# Fitting an antibody to a Lactococcus nucleotidyltransferase domain

How does an antibody cover a surface where acidic side chains lie beside exposed aromatic rings and a patch of arginines? Charges are costly to take out of water without a partner, while rings call for a close nonpolar fit. That is the problem posed by our target, a nucleotidyltransferase domain-containing protein from Lactococcus. Every structure and outcome here is predicted by computation, and none is measured.

The target sequence is: MSVLSMKEIVEKIRPIIKEYQIPEVWIFGSYARNEASENSDIDLVVNSSDIDDYAFLFDLEEKIEKVLNRSVDIIEEETLYNKRTPQRERFNTSVRNEMFKLI

We start from this antibody Fv: VH: EVQLQESGPGLVKPSETLSLTCTVSGFSANDYRISWVRQPPGKGLEWLGVMWDNGYAFYNSVFKSRLTISKDNSKNQVSLKLSSVTAADTAVYYCARLKGGPGRQFYWGQGTLVTVSS VL: DIVLTQSPDSLAVSLGERATINCRASESLPSSSSSRIHWFQQKPGQPPKLLIYRLSNRASGIPDRFSGSGSRTDFTLTISSLQAEDVAVYYCHQYDIGFSTFGGGTKVEIK

The two are predicted to dock like this:
Amino acid sequence: MSVLSMKEIVEKIRPIIKEYQIPEVWIFGSYARNEASENSDIDLVVNSSDIDDYAFLFDLEEKIEKVLNRSVDIIEEETLYNKRTPQRERFNTSVRNEMFKLI
Amino acid sequence: EVQLQESGPGLVKPSETLSLTCTVSGFSANDYRISWVRQPPGKGLEWLGVMWDNGYAFYNSVFKSRLTISKDNSKNQVSLKLSSVTAADTAVYYCARLKGGPGRQFYWGQGTLVTVSS
Amino acid sequence: DIVLTQSPDSLAVSLGERATINCRASESLPSSSSSRIHWFQQKPGQPPKLLIYRLSNRASGIPDRFSGSGSRTDFTLTISSLQAEDVAVYYCHQYDIGFSTFGGGTKVEIK
């Protein structure tokens, strides 16, 4: 297993993103910081107007994990603006500051 | 082979600070999120907090005022400090990787009992 | 923080009968939080062991008598035909990007 390039990530996830009609995808975490290793998670933010269905999110994460052969976390962009506690806001700000658009 | 091993004193006096270390092998602590979980005798699991891969620690709000989680990258270790302990802090303490990679592997240490007593 | 409430606290089931364990989240979960419901089994003197990940997927080596299901705030672990080795405490667990919550546990015993 090796560190994936951004091009490889985009190429592999684009068919899935298109199938699920996800208009925008960002990456954050160690990949976005250029600190990833072969065992690093891939952390993604998605923007979709109606991701209410848990089966949709489970299926999306699982398909992306399979094609990338990496553990993947997907969060919805709207949750980055949920300011429930100072600790949660510090996490959300960290993500917003480092994330960049892949699709 | 992935392993997590908790270490530290088994006995801590009330009002003092409980200190534990999780030594990880088979992976880098920088690659995964390492959580601390405790279990008081005869009771359920309590998640304490996590060392995130970017170096930030996040805490259960119940414990946040007394709890510090830190890591030492050179030793592949994640540490827990819980200040101002009472008898209610007596528990088995686990470090765990609660997020699986490919193959969905979740890992727990064997746990270490910490007793808070005079 | 999300609270997971398990019911019942304890359950006695005859060998070969069905055991059903419920887990309820304190909030209706419209997004990423609910996508990561897991179930753990814990036997005395041992650390917890993963049974079910992401709602309904059995972990490696877990018999098919264990199944998970649910939606929104209500989640269920089912043991379709209880065996002697299934006597344990079962915990639901929720992962919400950087934060975790465990249910209070359900002790399963043989009637």
């Amino acid at each position: 297993m090796s560190v994936l390039s951004m091009k490889e990530i985009v190429e592999k996830i684009r068919p899935i993103i298109k199938e699920y009609q996800i208009p925008e995808v960002w990456i954050f975490g160690s990949y976005a910081r250029n600190e990833a290793s072969e065992n690093s998670d891939i952390d993604l933010v998605v923007n979709s107007s109606d991701i209410d269905d848990y089966a949709f999110l489970f299926d999306l994460e699982e398909k992306i994990e399979k094609v990338l052969n990496r553990s993947v976390d997907i969060i919805e962009e709207e949750t980055l603006y949920n300011k429930r506690t100072p600790q949660r806001e510090r996490f959300n700000t960290s993500v917003r500051n480092e994330m960049f658009k892949l699709i | 082979e992935v392993q997590l091993q908790e270490s530290g004193p088994g006995l801590v006096k009330p009002s003092e600070t409980l200190s534990l270390t999780c030594t990880v092998s088979g992976f880098s602590a920088n690659d995964y999120r390492i959580s601390w979980v405790r279990q008081p005798p005869g009771k359920g699991l309590e998640w304490l907090g996590v060392m995130w891969d970017n170096g930030y620690a996040f805490y259960n709000s119940v414990f946040k005022s007394r709890l510090t989680i830190s890591k030492d990258n050179s030793k592949n270790q994640v540490s827990l400090k819980l200040s101002s302990v009472t008898a209610a802090d007596t528990a088995v303490y686990y470090c765990a990787r609660l997020k699986g990679g490919p193959g969905r592997q979740f890992y727990w240490g064997q746990g270490t009992l910490v007793t808070v007593s005079s | 923080d999300i609270v997971l409430t398990q019911s019942p606290d304890s359950l006695a089931v005859s060998l070969g009968e069905r055991a059903t364990i419920n887990c309820r989240a304190s909030e209706s979960l419209p997004s990423s939080s609910s996508s990561r419901i897991h179930w753990f089994q814990q036997k005395p003197g041992q650390p917890p062991k993963l049974l079910i990940y992401r709602l309904s997927n059995r972990a490696s080596g877990i018999p098919d008598r264990f199944s998970g299901s649910g939606s929104r705030t209500d989640f269920t672990l089912t043991i379709s035909s209880l065996q002697a080795e299934d006597v344990a405490v079962y915990y639901c667990h929720q992962y919400d990007i950087g934060f975790s919550t465990f249910g209070g546990g359900t002790k399963v015993e043989i009637k």

Numbering runs sequentially along each chain, and antibody residues carry the label VH or VL. At the outset, VH R33 pairs with target D41, D43 and D73, and other arginines meet target E61 and E65. VL covers target Y54 and F58, while both chains reach the helix bearing target Q87, R88 and F91. Each variant is compared with the parent sequence, the best design so far.

## 1. VH Y32R and VL Y95W

With these replacements in CDR-H1 and CDR-L3, the modelled interface stays about the same. VH R32 keeps the tyrosine's hydrogen bond to the backbone of target N39 but loses its packing. VL W95 gives up a hydrogen bond to target D73, while VH R97 gains a salt bridge to target D41. Gains and losses may cancel, and we keep the parent sequence.

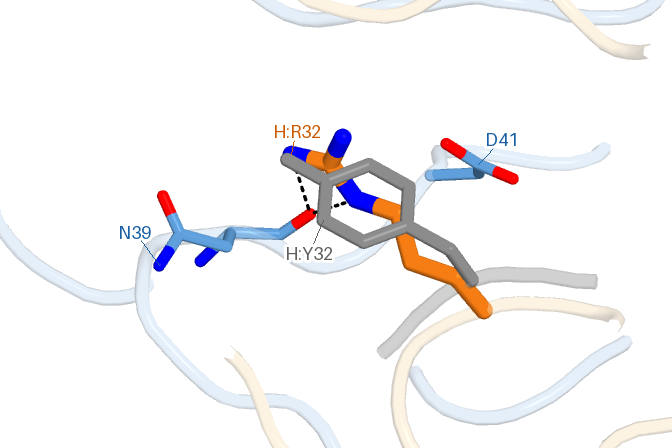
VH Y32R is shown near target N39 and D41, with the old side chain gray, the new one orange and the target blue. In every panel, a dashed line is a polar contact in that particular model; the text counts only contacts that most of the models share.

## 2. VL P30Y/F99Q

The modelled interface deteriorates with this pair in CDR-L1 and CDR-L3. VL P30 only grazes target E76, whereas VL F99 rests against target Q87 and R88. The variant cannot be placed reliably, so we have no new contacts to explain the loss.

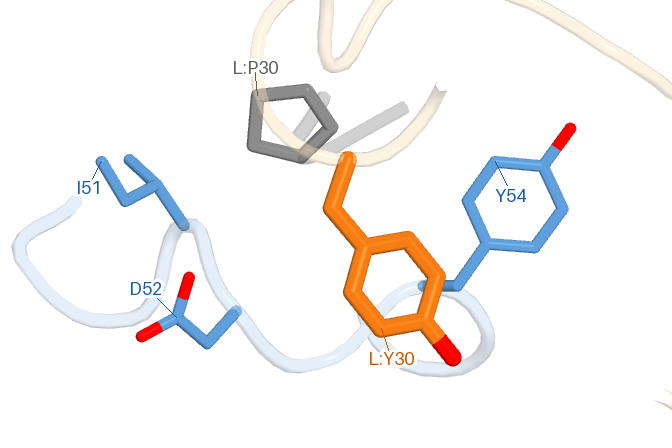
VL P30Y appears with target I51, D52 and Y54.

## 3. VH N54K and VL Y95L

Put lysine in CDR-H2 and leucine in CDR-L3, and the modelled interface deteriorates. VH N54 lies at the fringe, near target R33 and S94. Leucine cannot reproduce the hydrogen bond from VL Y95 to target D73, but variant 1 loses that bond without evident harm. With the new arrangement uncertain, the cause stays open.

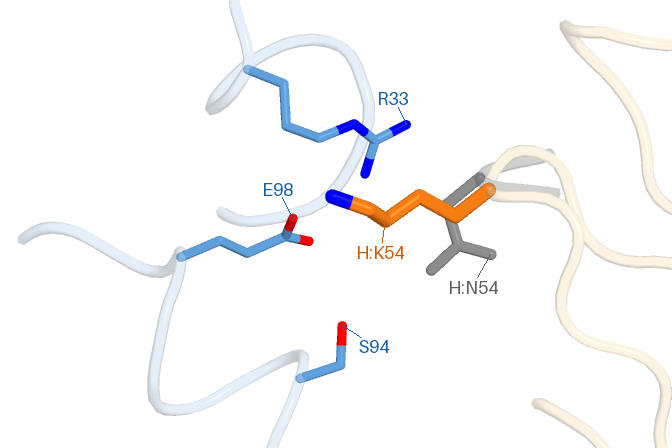
VH N54K is drawn beside target R33, S94 and E98.

## 4. VH Y59S and VL S35N/Y53V

These replacements span CDR-H2, CDR-L1 and the VL framework, and the modelled interface deteriorates. In the parent sequence, the VH Y59 backbone bonds to target Q87, VL S35 lies against target F58, and VL Y53 brushes target E62. Shrinking two tyrosines might remove support for the loops, but no dependable structure emerges to check this.

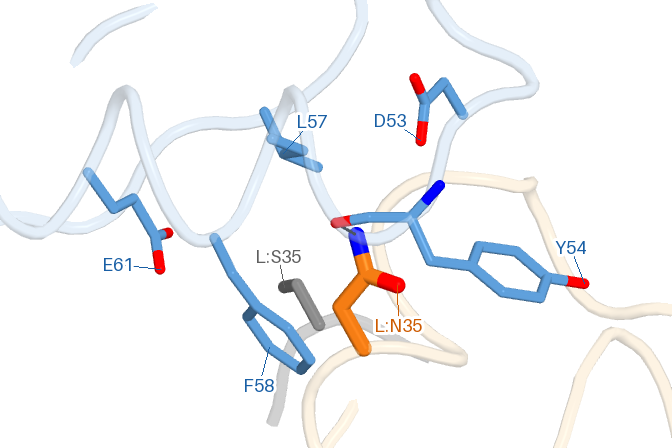
VL S35N is shown among target Y54, L57, F58 and E61.

## 5. VH N54K/F58W and VL F99Q

Here the modelled interface holds roughly steady, and the parent sequence stays. In CDR-H2, VH K54 gains a salt bridge to target E98 but approaches the like charge of target R33. VH W58 keeps the packing against target Q87 and F91 and adds R88, perhaps offsetting the contacts that VL Q99 gives up. So VH N54K and VL F99Q, both parts of earlier losses, are tolerable in this company.

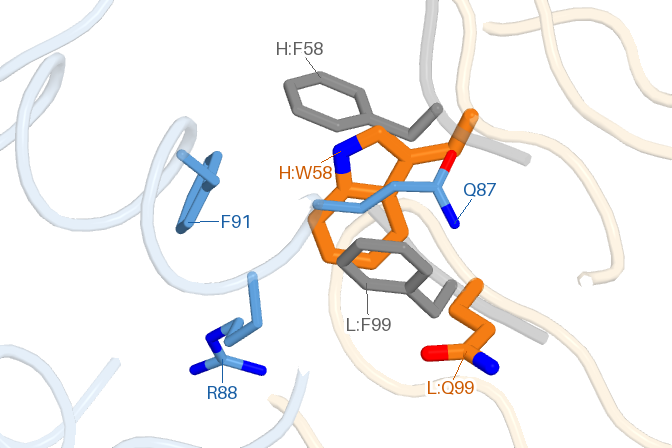
VH F58W and VL F99Q appear with target Q87, R88 and F91.

## 6. VH R33H and VL S31R

Changing the first CDR of each chain leaves the modelled interface about level, so neither replacement is kept. VH H33 loses the arginine's salt bridges to target D41, D43 and D73, although VH K99 picks up D41. VL R31 reaches farther than serine, pairing with target E76 and bonding to the backbone of target I51. One region plausibly compensates for the other.

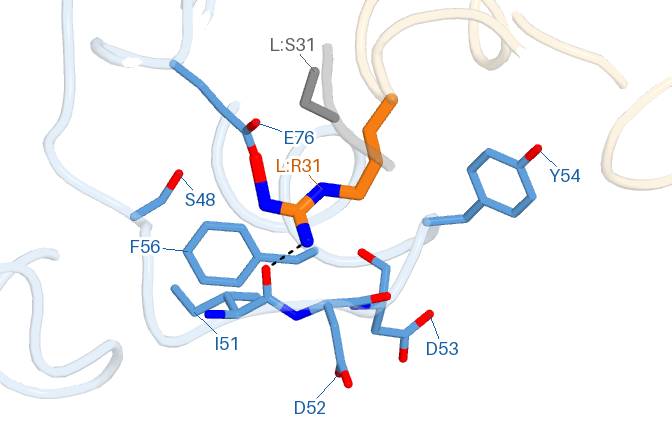
VL S31R is drawn with target residues including I51, D52 and E76.

## 7. VH D53F/Y56I

With both replacements in CDR-H2, the modelled interface deteriorates. VH D53 sits near the like charge of target D43, so removing it looks attractive. But phenylalanine adds bulk, and isoleucine removes the ring that lies against target S94. Either could be costly, and the variant's position is too uncertain to tell.

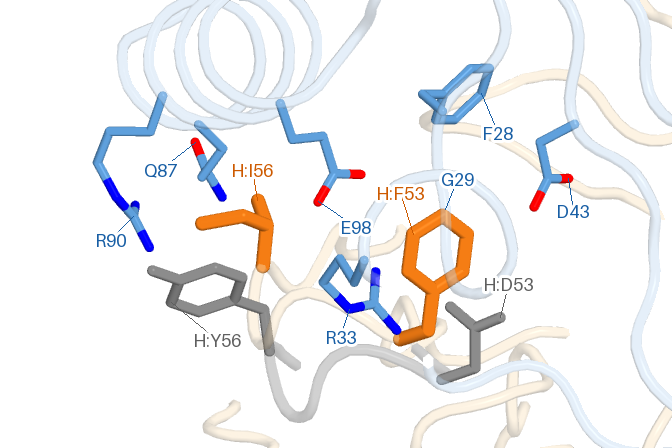
VH D53F/Y56I is shown with target residues including R33, D43 and R90.

## 8. VH F58Q/G100L/G101D

The modelled interface deteriorates under these CDR-H2 and CDR-H3 replacements, and no reliable geometry results. Glutamine removes the ring that meets target Q87 and F91. Both glycines lie by target S71, with VH G100 bonding through its backbone. Adding side chains might distort that loop or, with aspartate, repel nearby acids.

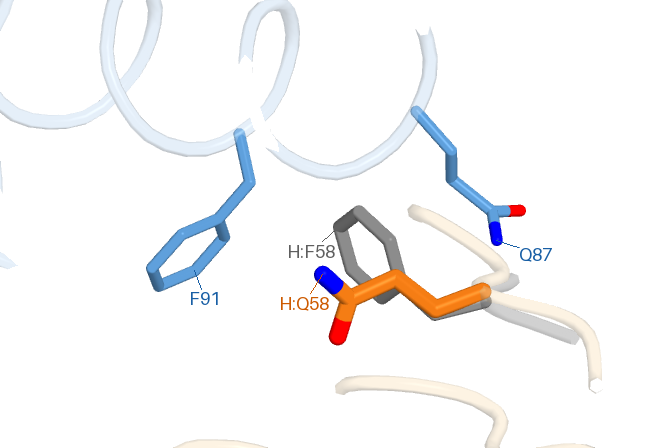
VH F58Q appears beside target Q87 and F91.

## 9. VL P30S/G98D

Now the modelled interface improves, and this variant becomes the parent sequence. In CDR-L3, a glycine without lasting contacts gives way to an aspartate that pairs with target R84 and R88. CDR-H2 gains packing against the same helix, although VH R33 loses its bridges to target D41 and D43. VL S30 only skims target Y54, so charge matching is the likelier explanation, though the replacements are not tested separately.

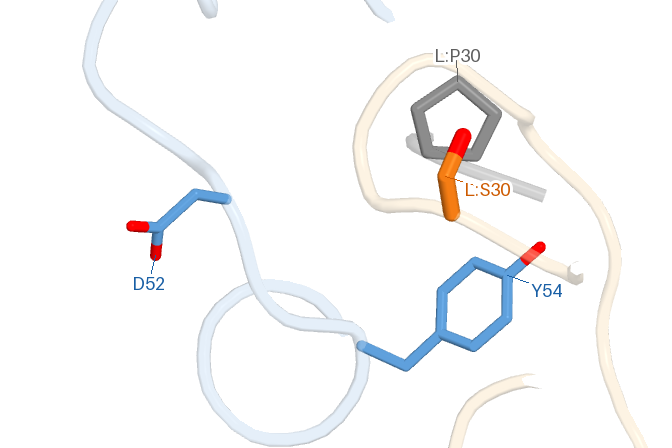
VL P30S is drawn near target D52 and Y54.

## 10. VL S32G/L55G

Introduce glycines into CDR-L1 and CDR-L2, and the modelled interface deteriorates sharply. VL S32 hardly reaches target E76 and T79, while VL L55 leans on target F58. Glycine removes that nonpolar cover and may loosen both loops, an inference we make without a trustworthy new structure.

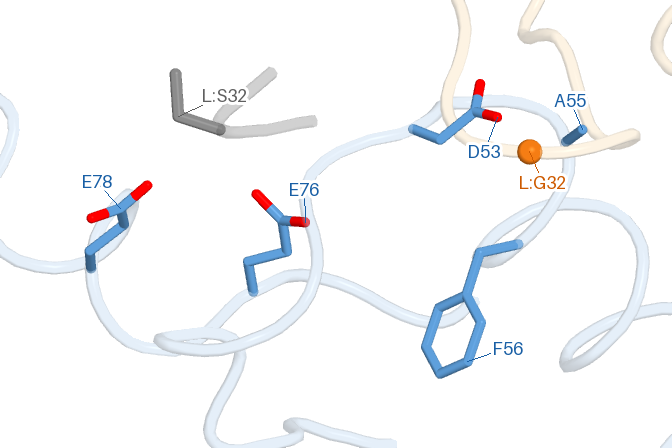
VL S32G is overlaid on the parent sequence's pose, near target D53, E76 and E78.

## 11. VH K99R/P102L

This CDR-H3 pair improves the modelled interface, and we carry both replacements forward. By now VH K99 bridges target D41, D43 and D73, and arginine keeps those partners with a broader charged group, well suited to carboxylates. Where proline meets only target E65, VH L102 also covers K66 and N69. It adds a backbone hydrogen bond to target E65 too, which fits with gaining the amide hydrogen that proline lacks. Either replacement may contribute.

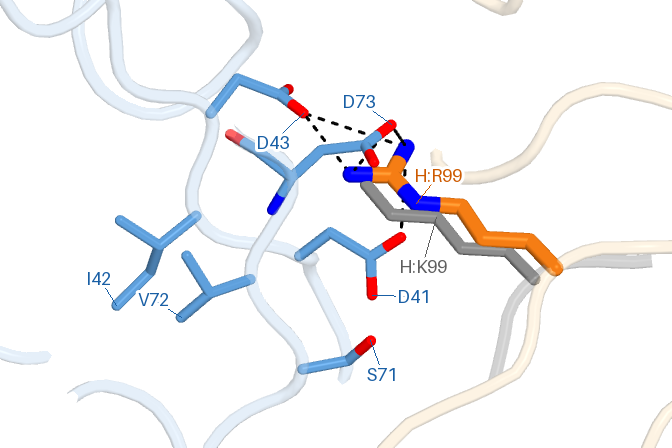
VH K99R is shown with target residues including D41, D43 and D73.

## 12. VH Y32H and VL S31A/L55I

The modelled interface improves, and all three replacements join the parent sequence. VH H32 retains the bond to the backbone of target N39 and trades packing against target D41 for a hydrogen bond. VL A31 settles against target Y54 and L57, nonpolar neighbours that suit a methyl group, where serine has no stable contact. VL I55 loses the leucine's contact with target F58, so it may simply be carried along.

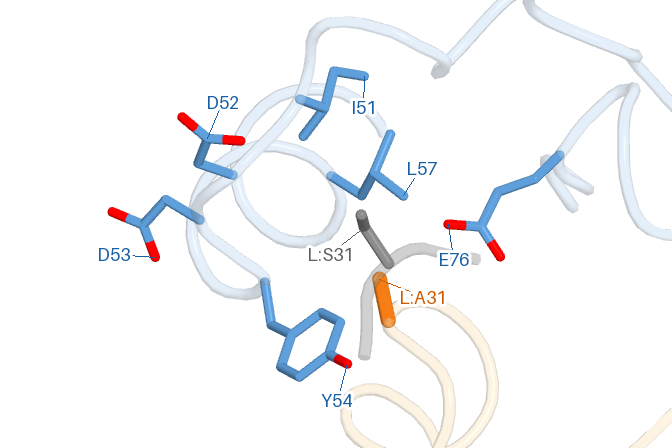
VL S31A appears among target D52, Y54 and L57.

## 13. VH F58Y and VL Y95L

Add a hydroxyl in CDR-H2, remove a ring in CDR-L3, and the modelled interface deteriorates. VH Y58 shifts from target R88 to R90, while VH N54 and VH Y56 lose their hold on target F91. VL position 95 makes no persistent contact before or after, yet leucine there also features in the loss of variant 3. Either replacement could be responsible.

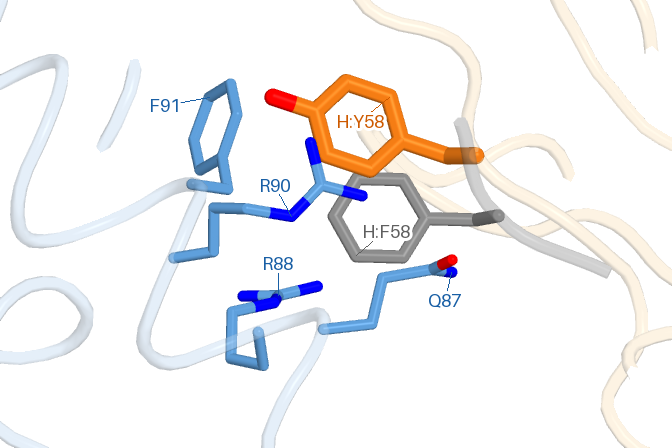
VH F58Y is drawn with target Q87, R88, R90 and F91.

## 14. VH R104F and VL S35N

These CDR-H3 and CDR-L1 replacements make the modelled interface deteriorate severely. VH F104 lies against target N69, R70 and S71 but forfeits the arginine's salt bridge to target E65. VL N35 keeps only a glancing contact with target F58, and neighbouring VL R36 loses its bond to the backbone of target I74. The new packing apparently cannot repay these losses.

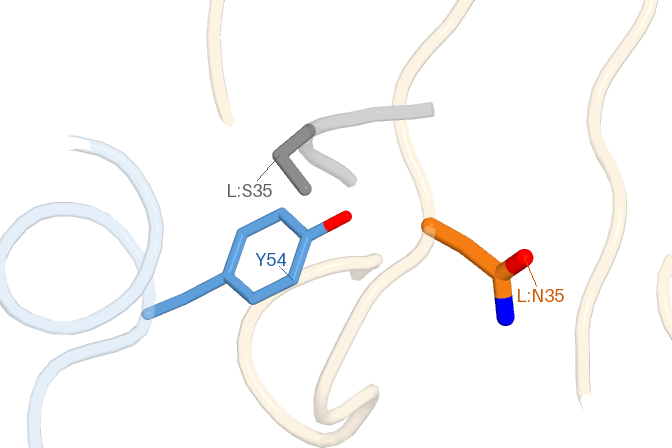
VL S35N is shown near target Y54, with the earlier binder overlaid on the new pose.

## 15. VH N30L and VL S34A

Little changes in the modelled interface with this CDR-H1 and CDR-L1 pair, and the parent sequence stands. VH L30, like the asparagine, scarcely reaches target R33. VL A34 turns a light touch on target Y54 into packing. Elsewhere, VH R97 gains a bridge to target D41 and VH G100 loses its bond to target S71, possibly an even exchange.

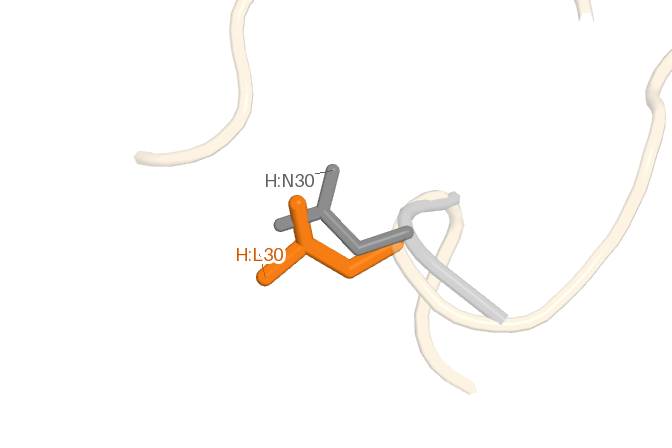
VH N30L is shown with no target residue close enough to draw.

## 16. VH R104L and VL S30D

The modelled interface deteriorates steeply with this pair. VH L104 loses the bridge to target E65 and finds no other partner, while VL D30 stays peripheral, near target Y54 and T79. Both variants that remove VH R104 suffer large losses, which suggests the arginine matters, though each carries a second replacement.

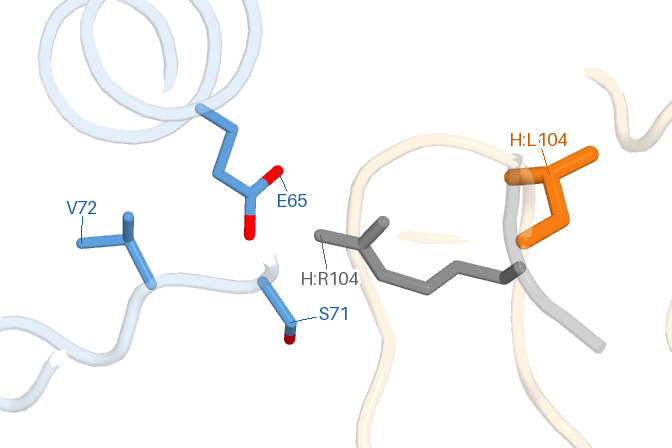
VH R104L appears with target E65, S71 and V72.

## 17. VH F106T and VL S34A

With threonine in CDR-H3 and alanine in CDR-L1, the modelled interface improves, and we keep both. VL A34 again rests on target Y54, as it does without net benefit in variant 15. VH position 106 has no steady target partner in either form, but VH R99 gains hydrogen bonds to target S71 and the backbone of target I42. Threonine may therefore act indirectly, by letting the loop settle differently.

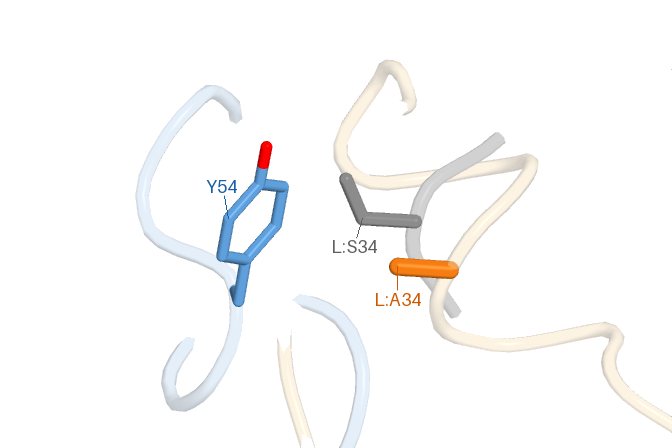
VL S34A is drawn beside target Y54.

## What this target wants from a binder

Variant 17 is the best design overall, with a confidently modelled interface that improves greatly on the start. It carries VH Y32H/K99R/P102L/F106T and VL P30S/S31A/S34A/L55I/G98D.

Its sequence is: VH: EVQLQESGPGLVKPSETLSLTCTVSGFSANDHRISWVRQPPGKGLEWLGVMWDNGYAFYNSVFKSRLTISKDNSKNQVSLKLSSVTAADTAVYYCARLRGGLGRQTYWGQGTLVTVSS VL: DIVLTQSPDSLAVSLGERATINCRASESLSASSASRIHWFQQKPGQPPKLLIYRISNRASGIPDRFSGSGSRTDFTLTISSLQAEDVAVYYCHQYDIDFSTFGGGTKVEIK

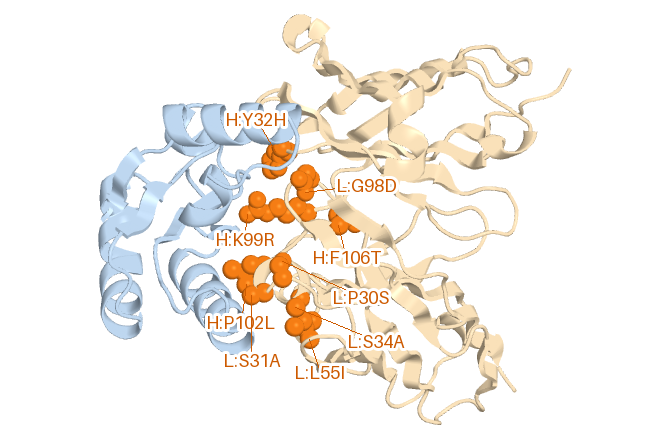
The final complex shows the target in pale blue, the binder in pale orange and the side chains changed from the start as orange spheres.

The predictions favor charge matched patch by patch. Arginines at VH 33, 99 and 104 serve the cluster of target D41, D43 and D73, with VH R104 now pairing with D41 instead of E65. VL R36 meets target E61 and D73, and VL R54 meets target E61 and E65. Opposite target R88, the preferred charge reverses, with aspartate at VL 98.

Around these pairs, the predictions favor close packing: aromatic rings at VH 52, 56 and 58 against target F91, alanines at VL 31 and 34 against target Y54, and leucine at VH 102. An aliphatic side chain suits VL 55, where isoleucine does meet target F58 in the final model.

They argue against hydrophobic replacements for VH R104, asparagine at VL 35, leucine at VL 95, glutamine or tyrosine at VH 58, and paired glycines at VL 32 and 55. Because every variant combines replacements, each of these warnings remains an inference, with the strongest case for keeping VH R104.